# Nanobody swaps against 4-carboxymuconolactone decarboxylase

Target, 4-carboxymuconolactone decarboxylase from Enterobacteriaceae: MQDVAPDFARYLIEFPFGDIYSRPGLDLRSREIATVAALTALGNATPQLKVHIAAARHVGLTQEEIIEVIMQMAVYAGFPAALNGLFAAKEVFATR

Starting nanobody, with both chains numbered sequentially: EVQLVESGGGLVQAGGSLRLSCVASGIDGDIIYMAWYRQPPGNERDWVATILGKQTSYADSVKGRFTVSRDNAKNTLYLQMNSLEPEDTATYYCWDFFDKIWGQGTLVTVSS

Modelled complex:
């Protein structure tokens, strides 16, 4: 993204993390749970899902907790979306 | 090129305090998403605390004793460690999420 659209890459950091995530009404752990759930259910944003799976680890979610969030989306978004989310998580956990 | 350099580690008695620093050189703009980890001798690296935007998050084992903060004018992330216990003995690392880099670490030894 930096090489193709550097201004948009900056917006992707500033608005989600600088503005939305900075609001005090919900803690970081809960925000990443909601984000992983939403991106799994959407099913068409795997690169962004991988970013937030990694981000969730760095605010204290365990691998087990992240897997539980993704599996729960089978109820609401169907098994294909949940399975793709689990594949994304597997890739992120393998790279440390 | 971004580099992270931790400092402030040392030997301290149980109940004591230390403040660790992580200077981020080569960063353009403010610290947005950084974290502290620690690696006890012979163990894996454990998450300690995170600063993300204007919010912070802490591992249960350090809540109420440790405080993460930043000084954007100095591009420095801090970890204030109070009421230190021997189990806090570890090499402490800072992590920058967006540049995906670790510092070299600073050793904290807490003696009884």
């Amino acid at each position: 993204m930096q090489d193709v659209a550097p201004d948009f890459a900056r917006y992707l950091i500033e608005f989600p993390f600088g503005d939305i995530y900075s609001r005090p009404g919900l803690d970081l752990r809960s925000r990443e749970i909601a984000t992983v759930a939403a991106l799994t259910a959407l099913g068409n944003a795997t690169p962004q899902l991988k970013v937030h799976i990694a981000a969730a680890r760095h605010v204290g979610l365990t691998q087990e907790e992240i897997i539980e969030v993704i599996m729960q989306m089978a109820v609401y978004a169907g098994f294909p979306a949940a399975l793709n989310g689990l594949f994304a998580a597997k890739e992120v956990f393998a790279t440390r | 090129e971004v580099q992270l350099v931790e400092s402030g580690g040392g030997l301290v008695q149980a109940g004591g305090s230390l403040r660790l620093s992580c200077v981020a050189s080569g960063i353009d703009g403010d610290i947005i998403y950084m974290a502290w980890y620690r690696q006890p001798p012979g163990n894996e690296r454990d998450w300690v605390a995170t600063i993300l935007g204007k919010q912070t998050s802490y591992a249960d084992s350090v809540k109420g004793r440790f405080t993460v903060s930043r000084d954007n004018a100095k591009n420095t992330l801090y970890l204030q460690m109070n009421s230190l216990e021997p189990e806090d003995t570890a090499t402490y690392y800072c992590w920058d999420f967006f540049d995906k880099i670790w510092g070299q670490g600073t050793l904290v030894t807490v003696s009884s």

Every structure and change in binding described here was predicted by computer, and none was measured.

## Round 1: Thr56Trp and Phe98Trp

The starting nanobody was the first incumbent, the design to beat. Its Thr56, in CDR2, grazed target Leu28, while Phe98, in CDR3, packed against target Ile13 and Phe17. The double tryptophan variant ranked worse and was dropped. It had no reliable pose, leaving excess bulk as only a possible cause.

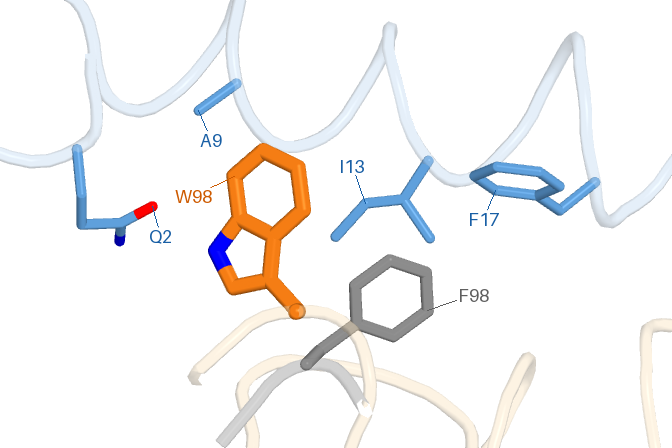
Phe98Trp with target Ile13 and Phe17, showing the old side chain in gray, the new in orange and target residues in blue. Throughout, dashed lines are the polar contacts of just the one model drawn; the discussion ignores those that don't recur across predictions.

## Round 2: Ala35Ile and Phe98Tyr

Binder Ala35, in CDR1, lightly touched target His58, and Phe98 lay against target Ile13 and Phe17. This pair scored far below the incumbent. The variant could not be placed with confidence, though a hydroxyl may have suited that nonpolar patch poorly.

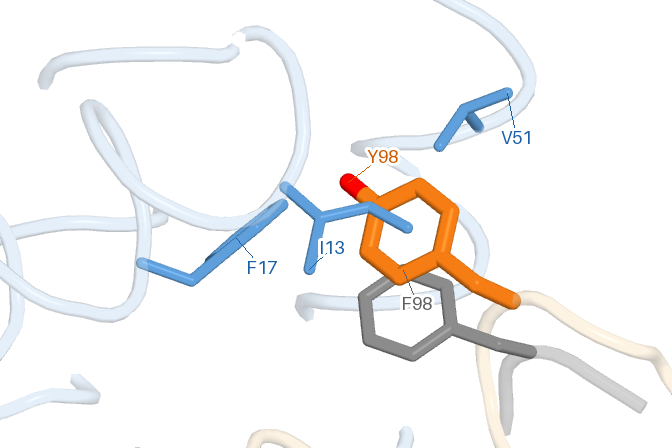
Phe98Tyr with target Ile13, Phe17 and Val51.

## Round 3: Tyr33Ser and Ala35Val

In CDR1, Tyr33 packed against target Ala55 and His58 and hydrogen-bonded to the Ala55 backbone, while nearby Ala35 brushed the same histidine. The result was expected to be a weaker binder. Its pose was uncertain, but serine probably could not replace the ring's packing surface.

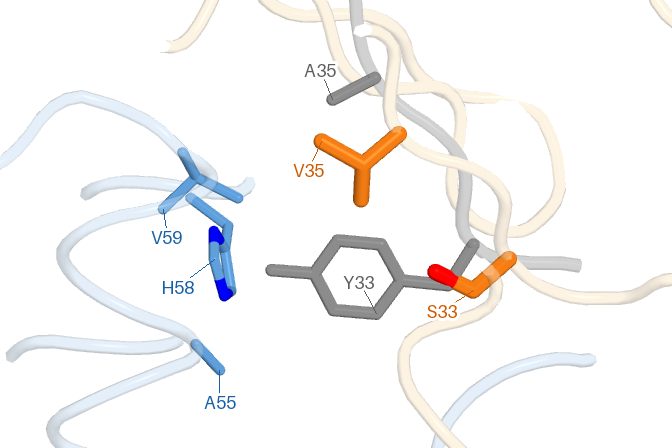
Tyr33Ser and Ala35Val with target Ala55, His58 and Val59.

## Round 4: Tyr33Trp and Phe98Tyr

Both swaps enlarged binder aromatics: Tyr33, which met target Ala55 and His58, and Phe98, which met target Ile13 and Phe17. The variant ranked far worse. No dependable pose emerged, and either ring could have been too large.

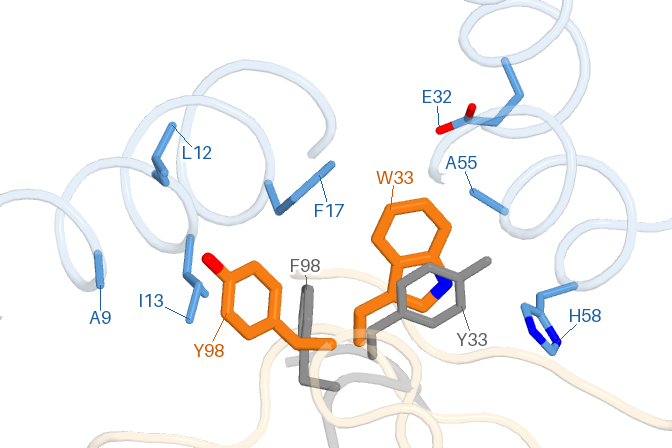
Tyr33Trp and Phe98Tyr with target Ile13, Phe17, Ala55 and His58.

## Round 5: Ser57Arg and Phe98Tyr

Ser57, in CDR2, hydrogen-bonded to the backbone of target Val59, and Phe98 rested on target Ile13 and Phe17. A much weaker binder was predicted, with no trustworthy pose. Tyr98 had now accompanied large losses with three different partners, which made it suspect, although it was never tested alone.

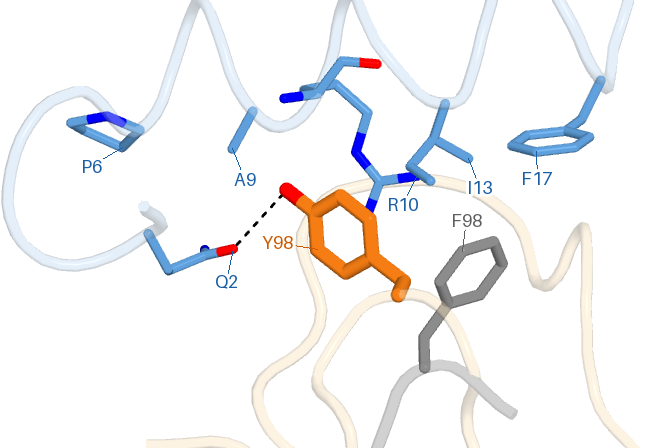
Phe98Tyr with target Ala9, Ile13 and Phe17.

## Round 6: Lys54Arg and Phe97Tyr

Lys54, in CDR2, packed against target Ser22 and hydrogen-bonded to it through its own backbone. Phe97, in CDR3, covered target Val51, Ala54, Ala55 and His58. Together these conservative swaps scored far below the incumbent. The pose was unresolved, but the largely nonpolar site around binder position 97 may have had no place for a hydroxyl.

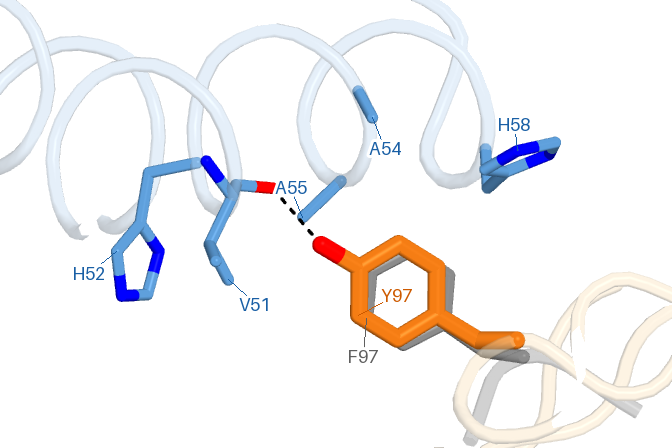
Phe97Tyr with target Val51, Ala54, Ala55 and His58.

## Round 7: Tyr33Phe and Ser57Gly

Each swap removed a binder hydroxyl. Tyr33 had hydrogen-bonded to the backbone of target Ala55 while packing on Ala55 and His58, and Ser57 had bonded to the backbone of target Val59. The variant ranked better and became the incumbent.

Phe33 kept the packing, Gly57 just grazed target Leu28, and both hydrogen bonds disappeared. Those bonds may not have repaid the cost of stripping water from the hydroxyls, or glycine may have let CDR2 settle more easily. Neither swap could be credited separately.

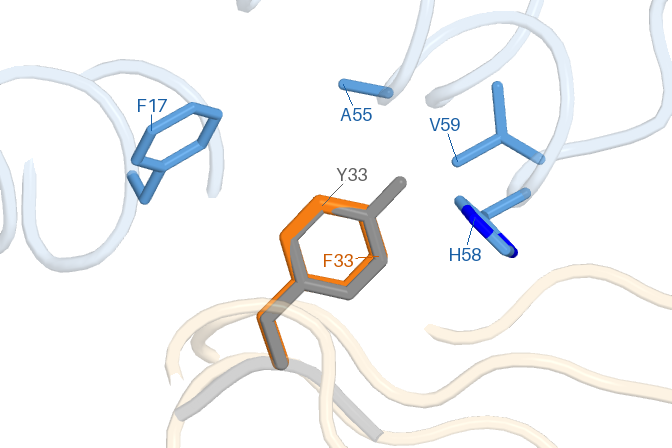
Tyr33Phe with target Phe17, Ala55, His58 and Val59.

## Round 8: Leu52Ile and Phe98Val

Leu52, in CDR2, nestled among target Phe17, Tyr21 and Leu28, while Phe98 spanned target Ile13 and Phe17. This design was expected to be a stronger binder and took over as incumbent, carrying Phe33 and Gly57 with it.

Ile52 kept the leucine's partners. Val98 retained only target Ile13, and binder Ile32 now reached target Phe17. Binder Gln55 gained a hydrogen bond to the backbone of target Ser22 and lost those to Arg23 and Leu26. A smaller residue at 98 plausibly let CDR1 close onto the target, though the isoleucine's shape could also have contributed.

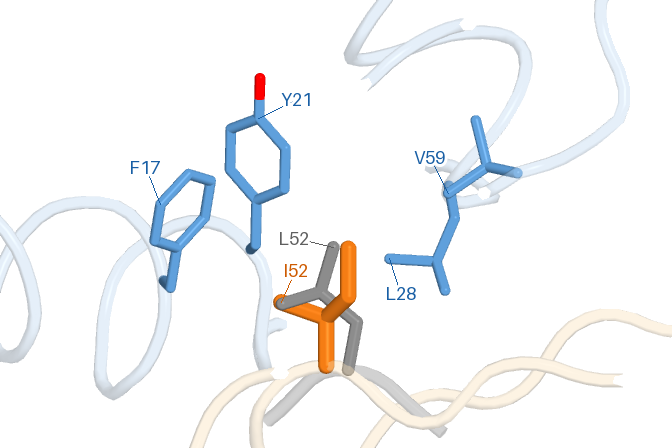
Leu52Ile with target Phe17, Tyr21, Leu28 and Val59.

## Round 9: Phe33Tyr and Gly57Met

Binder Phe33 by now contacted target Phe17 as well as Ala55 and His58, and Gly57 skimmed target Leu28. With the hydroxyl restored at 33 and a long side chain at 57, the design scored far below the incumbent. It lacked a credible pose. The loss echoed that with Arg57, suggesting limited room there, but Tyr33 may have shared the blame.

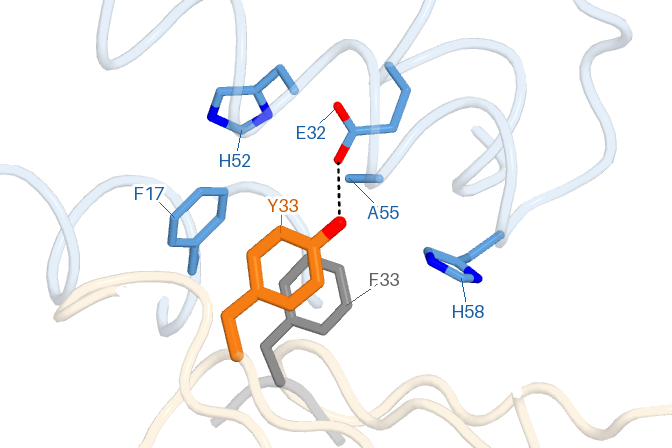
Phe33Tyr with target Phe17, Ala55 and His58.

## Round 10: Ile32Leu and Phe97Val

Ile32, in CDR1, leaned on target Ile13 and Phe17, while Phe97 covered target Val51, Ala54, Ala55 and His58. The pair ranked far worse.

Leu32 extended its reach to target Glu14 and Gly18, but Val97 held only His58. Binder Gln55 also moved its backbone partner from target Ser22 to Arg23. Uncovering the nonpolar patch beneath the ring probably cost more than the leucine's wider reach could return.

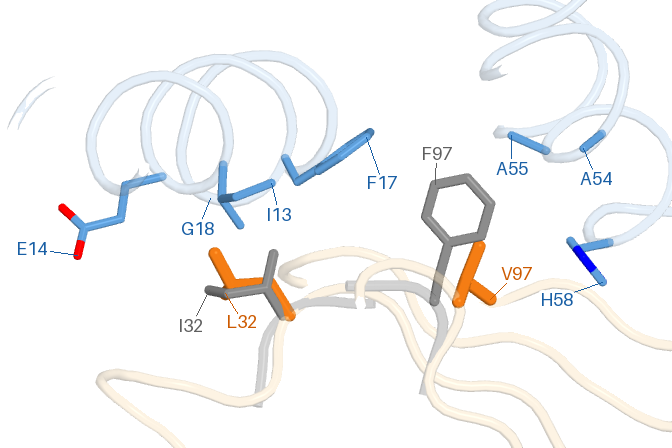
Ile32Leu and Phe97Val with target Ile13, Phe17, Ala54, Ala55 and His58.

## Round 11: Thr50Ser and Gly53Arg

In CDR2, Thr50 hydrogen-bonded to the backbone of target His58, and Gly53 lay in light contact with target Phe17, Gly18 and Ser22. The prediction was for a much weaker binder.

Ser50 preserved the bond and packed on target Val59. Arg53 bonded to the backbone of target Gly18 and pressed against Gly18 and Ser22. However, binder Lys54 lost its hold on target Ser22, and binder Gln55 switched its bond from Ser22 to Arg23. The added side chain may have displaced the loop, gaining contacts at its neighbors' expense.

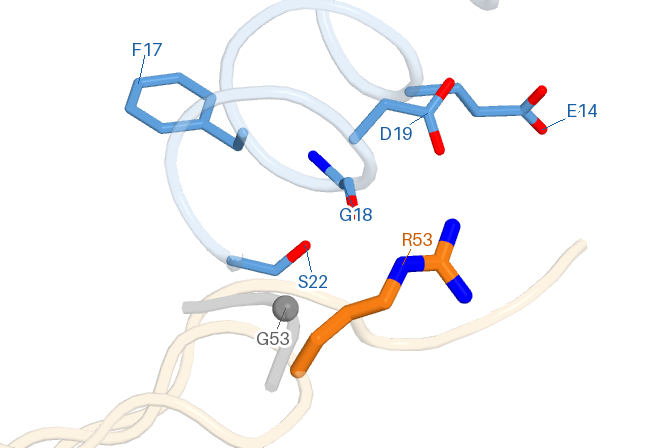
Gly53Arg with target Phe17, Gly18 and Ser22.

## Round 12: Thr50Asn and Val98Leu

Binder Thr50 bonded to the backbone of target His58, and Val98 touched target Ile13. Lengthening both produced a design that ranked far worse and had no secure pose. Asparagine might have mispositioned the hydrogen bond, or leucine might have brought back unwelcome bulk.

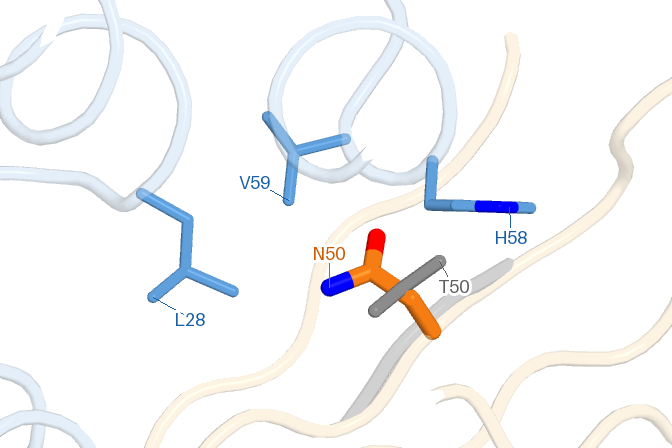
Thr50Asn with target Leu28, His58 and Val59, the variant superimposed on the incumbent's pose.

## Round 13: Ile32Val and Gln55Trp

Binder Ile32 packed against target Ile13 and Phe17. Gln55, in CDR2, lay against target Ser22 and Leu28 and bonded to the Ser22 backbone. The variant scored far below the incumbent. Its placement was unreliable, but valine offered less packing surface, and a rigid indole probably followed the target backbone less readily than glutamine.

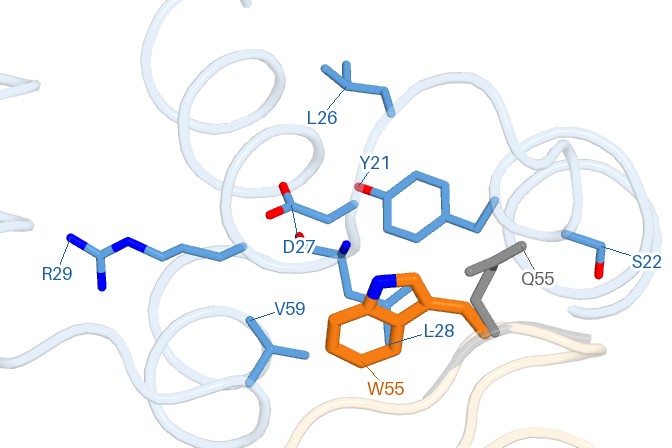
Gln55Trp with target Ser22, Leu26 and Leu28, the variant superimposed on the incumbent's pose.

## Round 14: Ile52Val and Phe97Thr

Binder Ile52 sat among target Phe17, Tyr21 and Leu28, and Phe97 lay across target Val51, Ala54, Ala55 and His58. Shrinking both was expected to give a weaker binder.

Val52 kept the same partners, whereas Thr97 merely brushed target His58. Binder Phe33 picked up target Val59, and binder Gln55 traded the backbone of target Ser22 for Arg23 and Leu26. The missing ring again seemed the likelier cause.

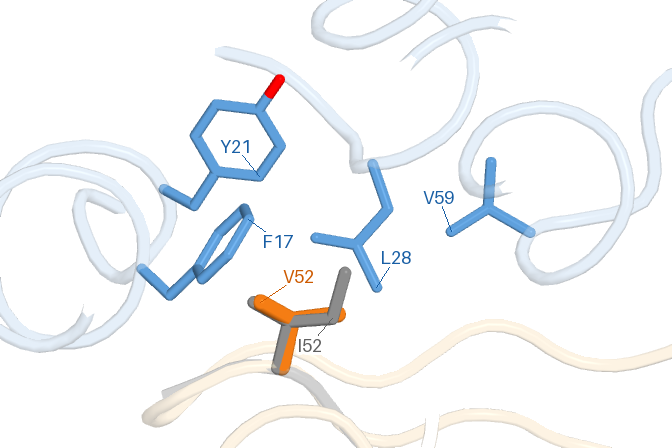
Ile52Val with target Phe17, Tyr21, Leu28 and Val59.

## Round 15: Phe33Tyr and Gly53Pro

Binder Phe33 packed against target Phe17, Ala55 and His58, while Gly53 skirted target Phe17, Gly18 and Ser22. This combination ranked far worse, and no convincing pose was found. Proline may have crowded or distorted the CDR2 turn, but Tyr33 had also featured in the loss in round 9.

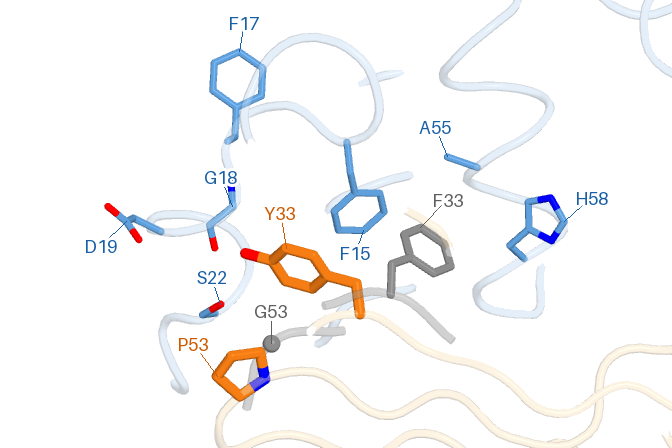
Phe33Tyr and Gly53Pro with target Phe17, Gly18, Ser22, Ala55 and His58.

## Round 16: Phe33Ile and Phe97Leu

Binder Phe33 and Phe97 both contacted target Ala55 and His58, the former also reaching Phe17 and the latter Val51 and Ala54. The aliphatic replacements scored far below the incumbent. With the pose in doubt, the reason was tentative: hydrophobicity alone may not have replaced a broad, flat ring.

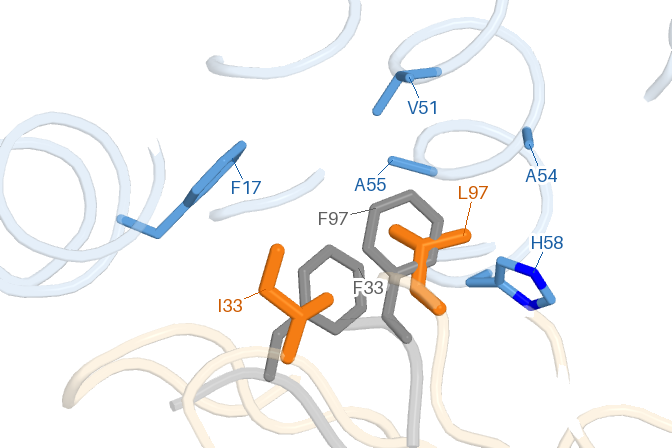
Phe33Ile and Phe97Leu with target Phe17, Val51, Ala54, Ala55 and His58.

## Round 17: Ile52Leu and Phe97Asn

These swaps restored the original leucine where binder Ile52 met target Phe17, Tyr21 and Leu28, and put an amide where Phe97 covered target Val51, Ala54, Ala55 and His58. The design ranked worse.

Leu52 kept the isoleucine's contacts, but Asn97 only grazed target Ala55 and His58. Binder Phe33 gained target Val59, and binder Gln55 bonded to the backbone of target Tyr21 and Arg23 instead of Ser22. Lost packing at 97 was a plausible cause, though the contacts did not explain why this loss was milder than in round 10.

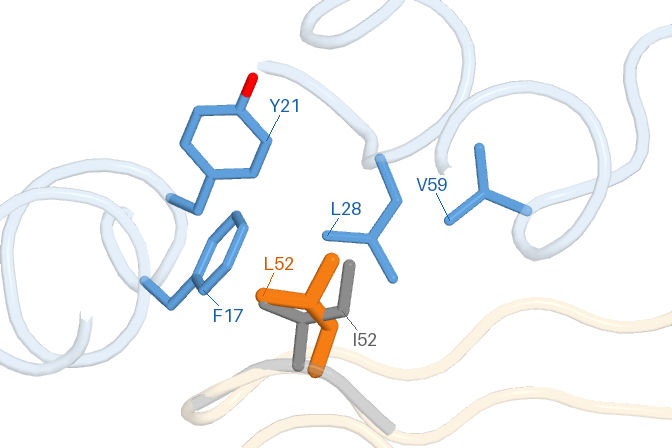
Ile52Leu with target Phe17, Tyr21, Leu28 and Val59.

## Round 18: Gly53Val and Val98Tyr

Binder Gly53 passed close to target Phe17, Gly18 and Ser22, and Val98 packed on target Ile13. Enlarging both was expected to make a far weaker binder. The pose could not be trusted, but both positions had fared badly with added bulk before.

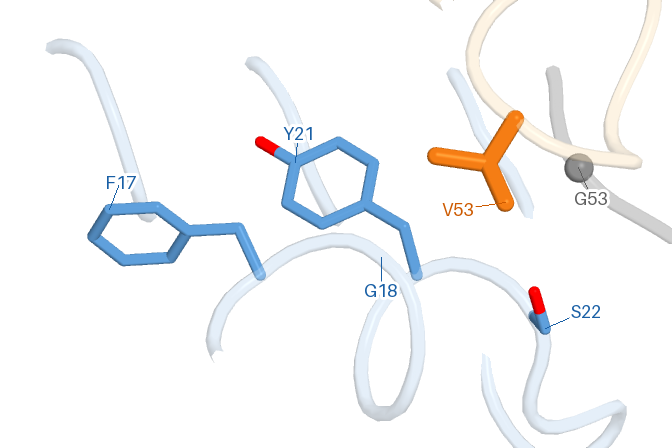
Gly53Val with target Phe17, Gly18, Tyr21 and Ser22.

## Round 19: Gln55Arg and Thr56Glu

Binder Gln55 packed against target Ser22 and Leu28 and bonded to the Ser22 backbone, while Thr56 grazed Leu28. The charged pair scored about level with the incumbent, which stayed in place.

Arg55 kept that packing, added target Pro24, and bonded to the backbone of target Arg23, Pro24 and Leu26. Glu56 remained in slight contact with target Leu28. The richer bonding brought no clear gain, perhaps because water competes well at an exposed loop.

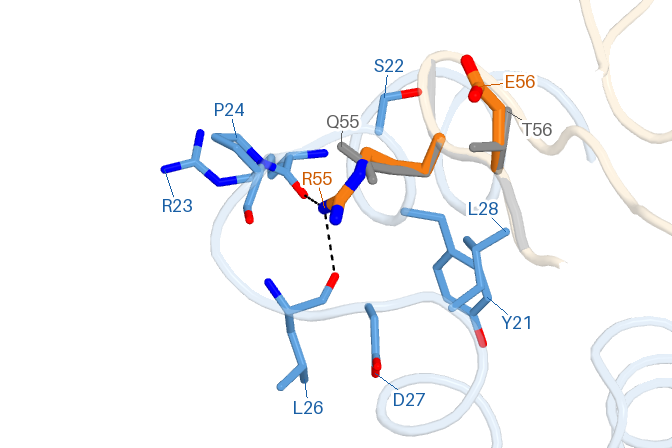
Gln55Arg and Thr56Glu with target Ser22, Arg23, Pro24, Leu26 and Leu28.

## The best design

The round 8 incumbent, carrying Tyr33Phe, Leu52Ile, Ser57Gly and Phe98Val, ranked far better than the start, with moderate confidence in its predicted interface.

Final nanobody: EVQLVESGGGLVQAGGSLRLSCVASGIDGDIIFMAWYRQPPGNERDWVATIIGKQTGYADSVKGRFTVSRDNAKNTLYLQMNSLEPEDTATYYCWDFVDKIWGQGTLVTVSS

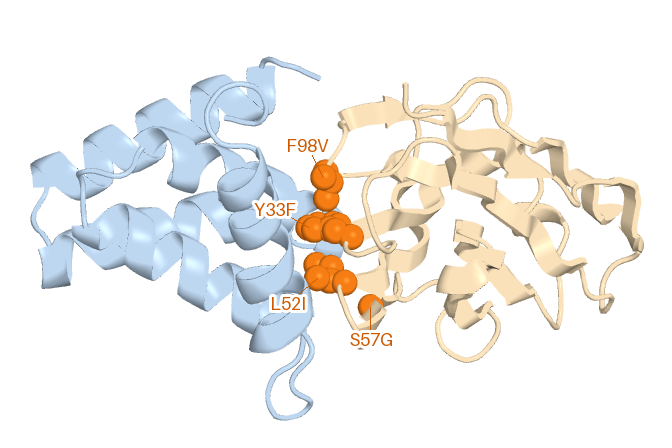
The whole final complex, with the target pale blue, the binder pale orange and side chains that differ from the start as orange spheres.

## What this target wants from a binder

The predictions favored surrounding target His58. Binder Tyr37, Trp47, Thr50 and Trp95 hydrogen-bonded to that residue, and Phe33 and Phe97 packed against it. Tyr37, Trp47 and Trp95 were never swapped, so their importance was inferred from contacts alone. Phenylalanine was preferred at both 33 and 97, and every design that replaced Phe97 ranked worse.

The patch formed by target Ile13, Phe17, Tyr21 and Leu28 suited branched aliphatic side chains: binder Ile32, Ile52 and the compact Val98. Binder Lys54 and Gln55 held target Ser22, with position 55 apparently suited to a flexible hydrogen-bond donor, since arginine was tolerated there alongside Glu56. Glycine was favored at binder positions 53 and 57.

The predictions argued against added bulk at binder positions 53, 57 and 98, hydroxyl-bearing rings at 33, 97 and 98, and giving up aromatic packing around target His58. Extra hydrogen bonds did not by themselves improve the ranking. Because every round changed two residues, these preferences came from recurring patterns rather than isolated effects.